A glutamine partway along a helix of ComGE, a late competence protein from Lactococcus, sat among several side chains of the starting 74-residue minibinder. Beside that helix lay nonpolar target strands, one paired with the binder's own strand. All structures and binding outcomes here were computed, not measured.

Target: MAFLSFLVTFLLSALTNSRQQEVQENQQIESLNVAQMAIESQLTELSLNGSVIKIRQDSTAIIISDHGKEILRLEAQN

Starting binder: PEARERAREVARELERELEGWVVRMETPDLESEDPREVAIVAFYLALAYMLKNPDEEGREAAAEAREILREAIQ

Predicted structure:
């Protein structure tokens, strides 16, 4: 009884971890898809499908953020 | 397996094309065994390339990265 319950708990935990990883990756992929759309359309902002993409450029870098969190930064090496 | 290695190959080619630029990203490890994670890295690099090369060449790189990602999800 205890051994079988342990096995079931282990398997459910592994499935839950896999699903959580997939959800995070799917959100990341959607963020990148929306970022691509913004770049192609030459938009500095685009909100779509739960992503809030903003693209800003300063003198040294181009920064893409989603909900204010930096997801990509491109800088020229001196 | 095949999608993972294609994604790695594309990512490494993009890294070579981005030489002279520092790319910082919130990203998984390129050496991951998970084809989705490797394809995501390739997608980040393709977007960086589009920012550097906003013309047809950049769009083609992004399209290729998206196709690899689609295959990796399947």
């Amino acid at each position: 009884m205890a051994f079988l319950s342990f096995l079931v708990t282990f398997l459910l935990s592994a499935l839950t971890n896999s699903r959580q990883q997939e959800v995070q990756e799917n959100q990341q992929i959607e963020s990148l898809n929306v970022a691509q759309m913004a770049i192609e359309s030459q938009l500095t902002e685009l909100s779509l499908n739960g992503s809030v993409i903003k693209i800003r450029q300063d003198s040294t870098a181009i920064i893409i953020s989603d909900h204010g969190k930096e997801i990509l930064r491109l800088e020229a090496q001196n | 397996p095949e999608a993972r290695e294609r994604a790695r190959e594309v990512a490494r080619e993009l890294e070579r094309e981005l030489e002279g630029w520092v790319v910082r990203m919130e990203t998984p490890d390129l050496e991951s065994e998970d084809p989705r994670e490797v394809a995501i890295v390739a997608f980040y690099l393709a977007l960086a390339y589009m920012l550097k090369n906003p013309d047809e060449e950049g769009r083609e790189a992004a399209a290729e990265a998206r196709e690899i990602l689609r295959e990796a999800i399947q």

That glutamine was target Q36. Each step changed the current lead, initially the starting binder, and was compared with it. Residues belong to the binder unless assigned to the target.

## Step 1: Three acidic positions

Given E26→D/D34→E/E37→F, the model expected essentially unaltered binding. In its loop, D26 kept the salt bridge to target K69 and traded a hydrogen bond to target Q28 for backbone pairing with target I71. Positions 34 and 37 no longer held acids near target E25, but the hydrogen bond to target Q21 disappeared, so gains and losses may have cancelled. The lead stood.

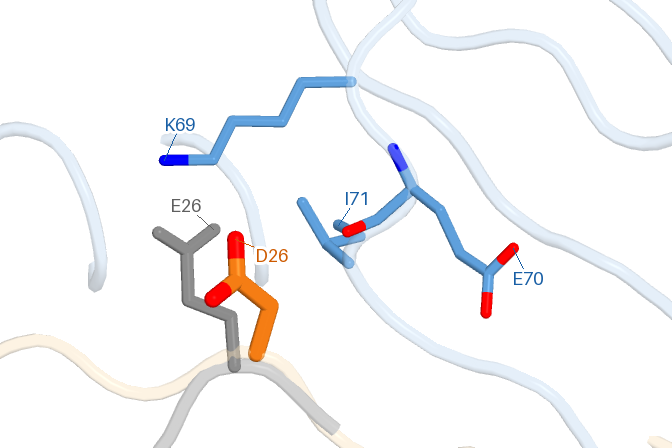
E26→D near target K69, E70 and I71, with the old side chain gray, the new one orange and target residues blue. Only one of the repeated predictions is pictured each time, with dashes for its possible hydrogen bonds; the text goes by what most predictions agree on, which may be fewer bonds.

## Step 2: The strand and second helix

W21→L/I40→H/F43→N sent predicted binding sharply downward. W21 had covered target L74, E75 and A76, while I40 and F43 lay along the target helix. The model could not place this rejected variant reliably, perhaps because so much nonpolar surface went at once.

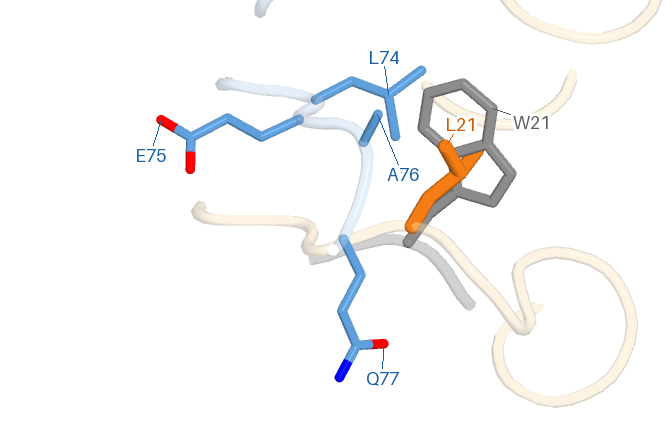
W21→L beside target L74, E75, A76 and Q77.

## Step 3: Two central leucines

L47→F/L51→F was judged strongly destabilizing for modelled binding and was dropped. On the second helix, L47 had met target L32 and Q36, and L51 target I39, I62 and I64. No dependable pose emerged, suggesting that two rigid rings overfilled this space.

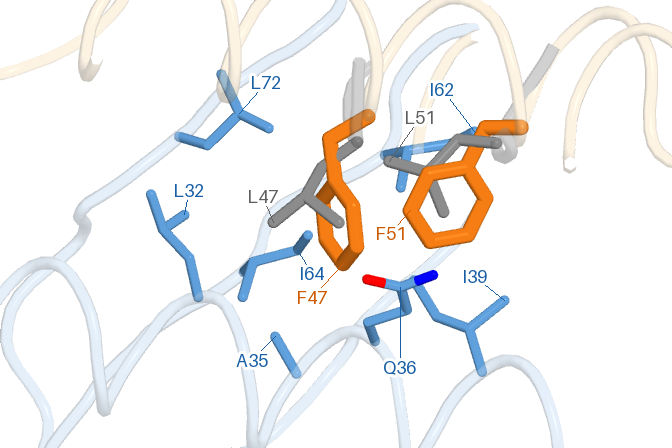
L47→F/L51→F among target L32, Q36, I39, I62 and I64.

## Step 4: Positions 21, 37 and 40

The predicted outcome for W21→H/E37→Q/I40→E was a loss, leaving the lead in place. H21 touched the same strand residues as tryptophan, with a smaller ring. Q37 lacked the hydrogen bond to target Q21, and E40 gave up isoleucine's contacts with target E25 and I29. An acid may suit that partly acidic patch poorly, though no change was isolated.

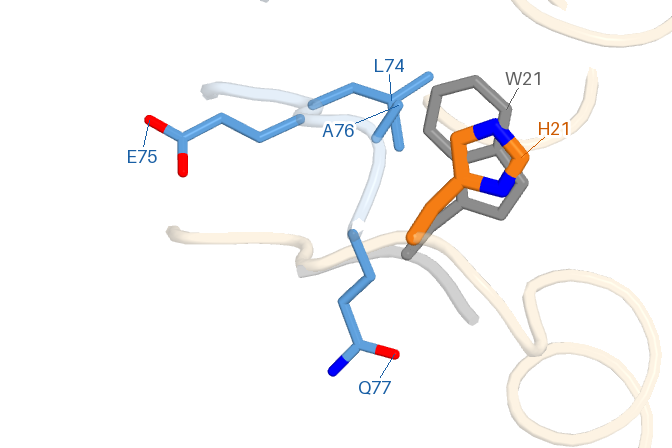
W21→H against target L74, E75 and A76.

## Step 5: An arginine and two peripheral contacts

With R36→A/A48→N/I73→V in place, predicted binding fell steeply, and the variant was discarded. Alanine could supply neither R36's salt bridge to target E25 nor its hydrogen bond to target N26. N48 introduced polarity where alanine had grazed target L72 and L74. Either could have mattered, but the pose was too uncertain to tell.

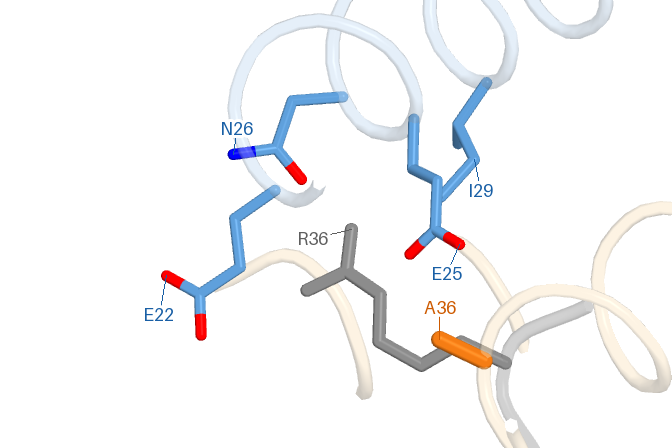
R36→A near target E25 and N26, with the variant laid onto the earlier design's pose.

## Step 6: The pairing strand

Given V22→T, the model expected much the same binding, and the lead stayed. Threonine lost valine's contact with target Q77 but kept the backbone hydrogen bond to target E75. Both side chains are beta-branched and suit strands, which may explain the tolerance.

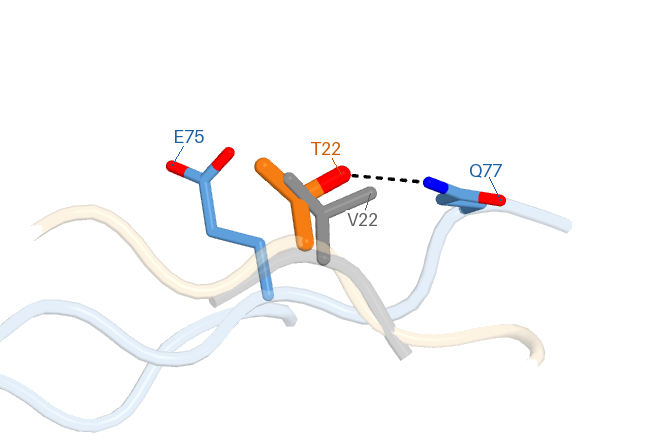
V22→T beside target E75 and Q77.

## Step 7: The first and third helices

V10→L/R66→Q moved predicted binding upward and became the current lead. Position 10 had no lasting target contact in either form. R66 had simply rested against target Q36, whereas Q66 hydrogen-bonded to target N33 and Q36. Amides can both donate and accept hydrogen bonds, making this the likelier cause, although L10 could have helped indirectly.

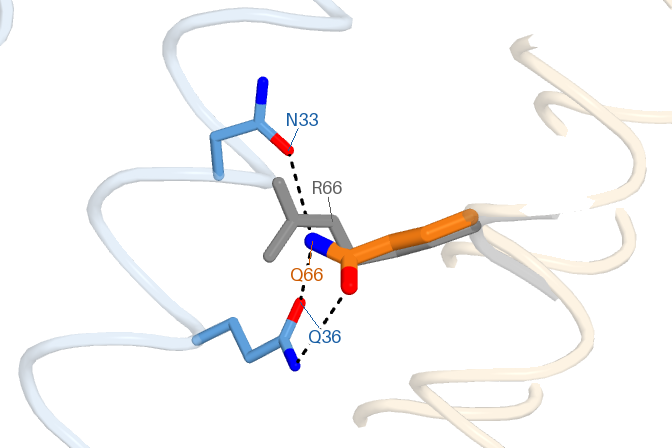
R66→Q facing target N33 and Q36.

## Step 8: Amide to acid

Q66→E was destabilizing for modelled binding, so glutamine stayed. Glutamate only brushed target N33 and Q36, with the hydrogen bonds gone. It matches glutamine in size but carries a charge and cannot donate hydrogen bonds, which points to chemistry as the problem.

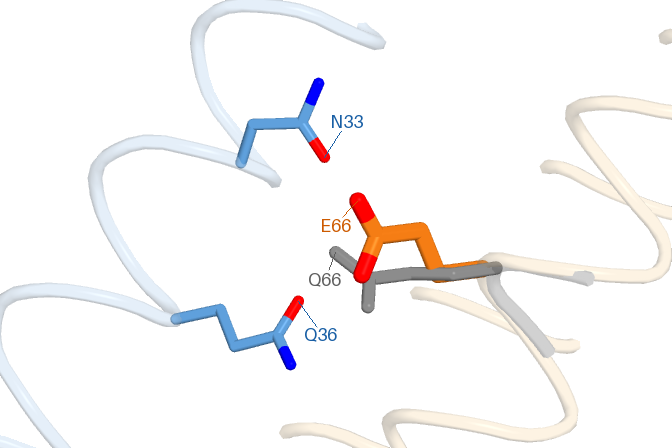
Q66→E near target N33 and Q36.

## Step 9: A loop glycine and an isoleucine

For G20→K/I40→V, the predicted outcome was a wash, and neither was kept. K20 preserved the hydrogen bond to target Q77, which used only backbone atoms. The shorter V40 merely skimmed the target helix, while L51 gained contact with target L74, possibly compensating.

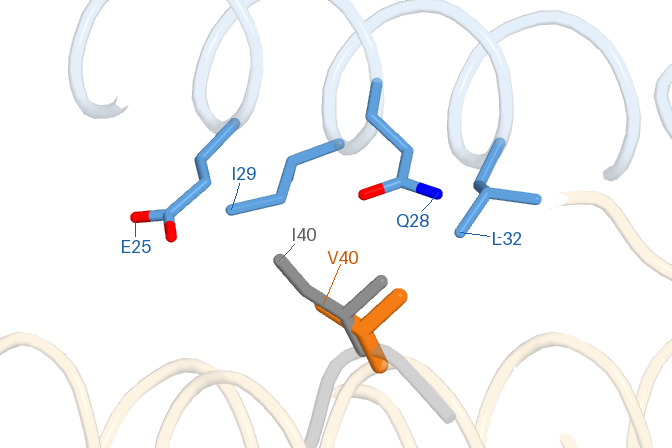
I40→V near target E25, Q28, I29 and L32.

## Step 10: Positions 28, 37 and 48

With P28→A/E37→N/A48→V in place, predicted binding dropped far below the lead, which was retained. A28 lost a faint loop contact with target Q28, and N37 lost the hydrogen bond to target Q21. V48 reached target L74 as well as L72. These modest shifts did not explain so large a decline.

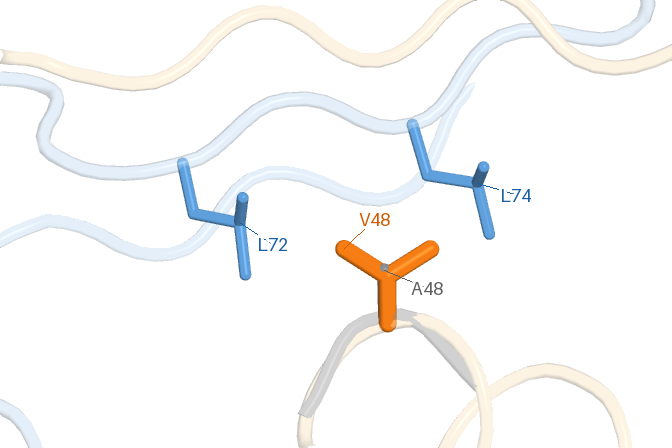
A48→V against target L72 and L74.

## Step 11: A tyrosine hydroxyl

Given Y44→F, the model expected binding to be about unaltered, and tyrosine remained. Removing the hydroxyl cost the hydrogen bond to target Q28, but the ring still met target L32 and I71 and added L72. That hydrogen bond appeared dispensable here.

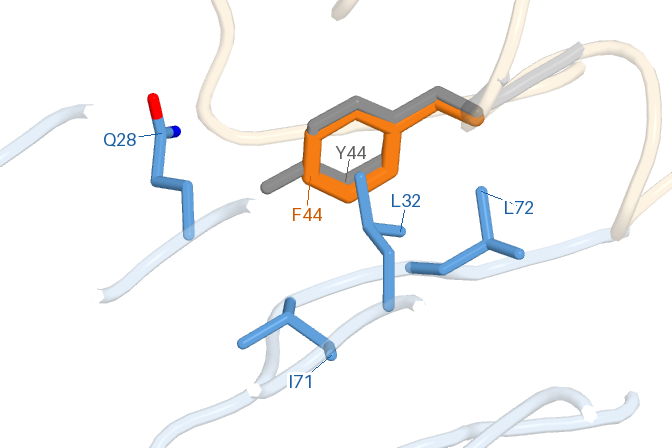
Y44→F among target Q28, L32, I71 and L72.

## Step 12: The binder's far end

I73→S shifted predicted binding upward and was carried forward. Isoleucine had only grazed target I29, and serine made no persistent contact, so the contacts offered no explanation. A small polar residue may simply suit the end of the third helix.

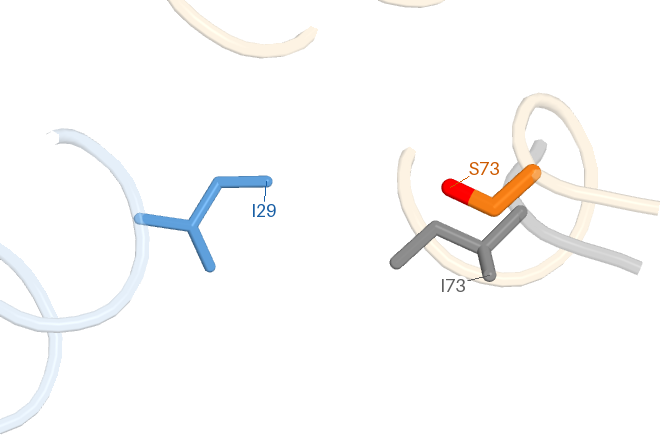
I73→S near target I29.

## Step 13: Moving a positive charge

L47→R/R59→T proved severely destabilizing in the prediction and was set aside. L47 had nestled against target L32, Q36 and I39, while R59 had only lightly contacted target E40. The model found no trustworthy arrangement, plausibly because a charge is costly to bury in a largely nonpolar site.

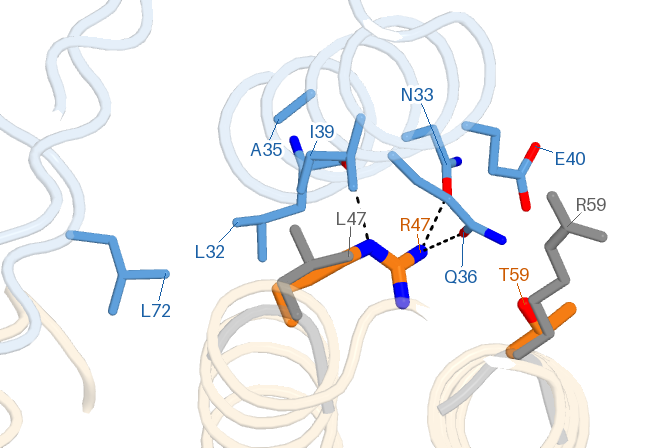
L47→R/R59→T with target L32, Q36, I39 and E40.

## Step 14: Strand, loop and helix together

The predicted outcome for V22→T/E26→P/F43→Y was a gain, and all three entered the lead. Y43 kept phenylalanine's contacts with target L32 and N33 and added hydrogen bonds to target N33 and Q36, while Q66 lost its bond to target N33. P26 exchanged polar contacts with target Q28 and K69 for a position against target I71. Since T22 alone had been neutral, the hydroxyl or proline probably contributed more.

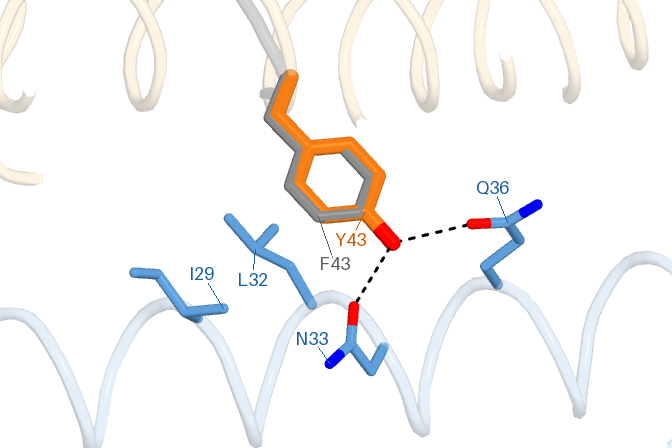
F43→Y beside target I29, L32, N33 and Q36.

## Step 15: Positions 26, 44 and 62

With P26→A/Y44→K/A62→V in place, predicted binding stayed level and the lead held. A26 loosened contact with target I71, while V62 sat more closely against target Q36. K44 reproduced tyrosine's contacts with target Q28 and L32, presumably through its amine and long carbon chain respectively.

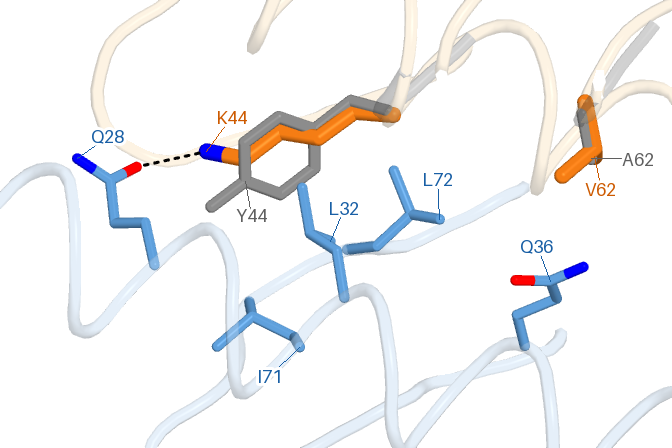
Y44→K/A62→V near target Q28, L32 and Q36.

## Step 16: Position 48 alone

Given A48→V, the model expected diminished binding, so alanine stayed. Valine pressed against target L72 and L74, which alanine had just skimmed, but L51 lost contact with target L74. The extra bulk may have wedged the surfaces apart, and may also have contributed to the decline in step 10.

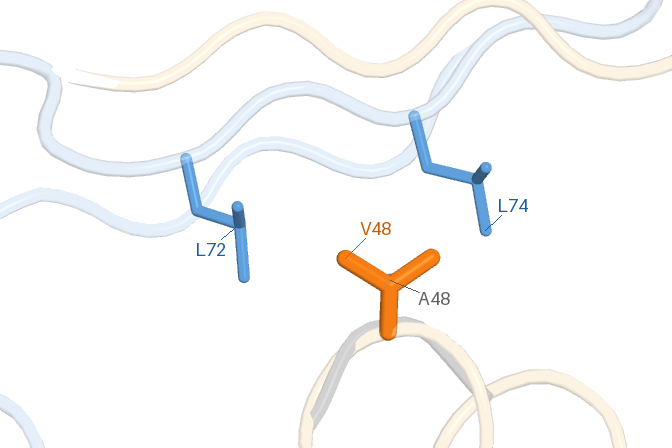
A48→V alone, facing target L72 and L74.

## Step 17: A methionine and a charge reversal

L18→M/E37→R moved predicted binding in neither direction and was not adopted. M18, on the first helix, made fuller contact with target L74. R37 replaced a like-charge approach to target E25 with a salt bridge and also met target Q21. Exposed salt bridges compete with water, which might explain the lack of benefit.

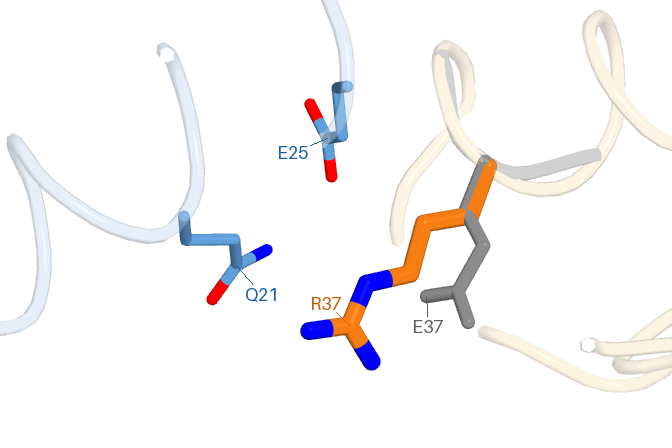
E37→R near target Q21 and E25.

## Step 18: Along the second helix

Y44→M/L47→F/L51→M was heavily destabilizing for modelled binding and was rejected. M44 lost the hydrogen bond to target Q28. F47 reached further, to target A35, I64 and L72, but M51 lost target I64 and L74, and M50 lost target I39 and E40. As in step 3, a ring at 47 may have disrupted the fit, though it was never tested alone.

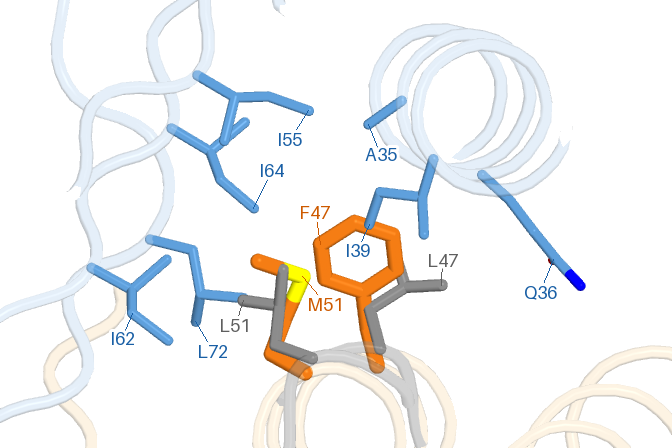
L47→F/L51→M among target A35, I39, I62, I64 and L72.

## What the predictions favor

The best design came from step 14 and carried V10→L/V22→T/E26→P/F43→Y/R66→Q/I73→S. Its interface was modelled confidently, with predicted binding far better than at the start.

Final binder: PEARERARELARELERELEGWTVRMPTPDLESEDPREVAIVAYYLALAYMLKNPDEEGREAAAEAQEILREASQ

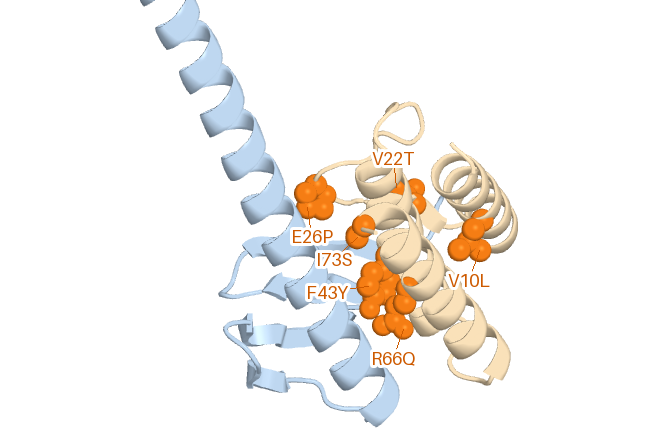
The whole final complex, with the target pale blue, the binder pale orange and side chains differing from the start as orange spheres.

The predictions favored a closely fitted nonpolar center: leucines at 47 and 51 against target L32, I39, I62 and I64, with M50 alongside and a small alanine at 48. Around target N33 and Q36, they favored neutral hydrogen-bonding side chains, namely Y43 and Q66.

The binder strand paired with target R73, E75 and Q77 through its backbone, tolerating valine or threonine at 22. Every lead also kept W21 over that target strand, I40 on the target helix and R36 opposite target E25, although none was tested alone. Serine was preferred to isoleucine at 73, while positions 37 and 44 accepted varied chemistry.

The predictions argued against an acid at 66, valine at 48, and combinations placing a ring or charge at 47. Extra contacts that crowded the center were not rewarded.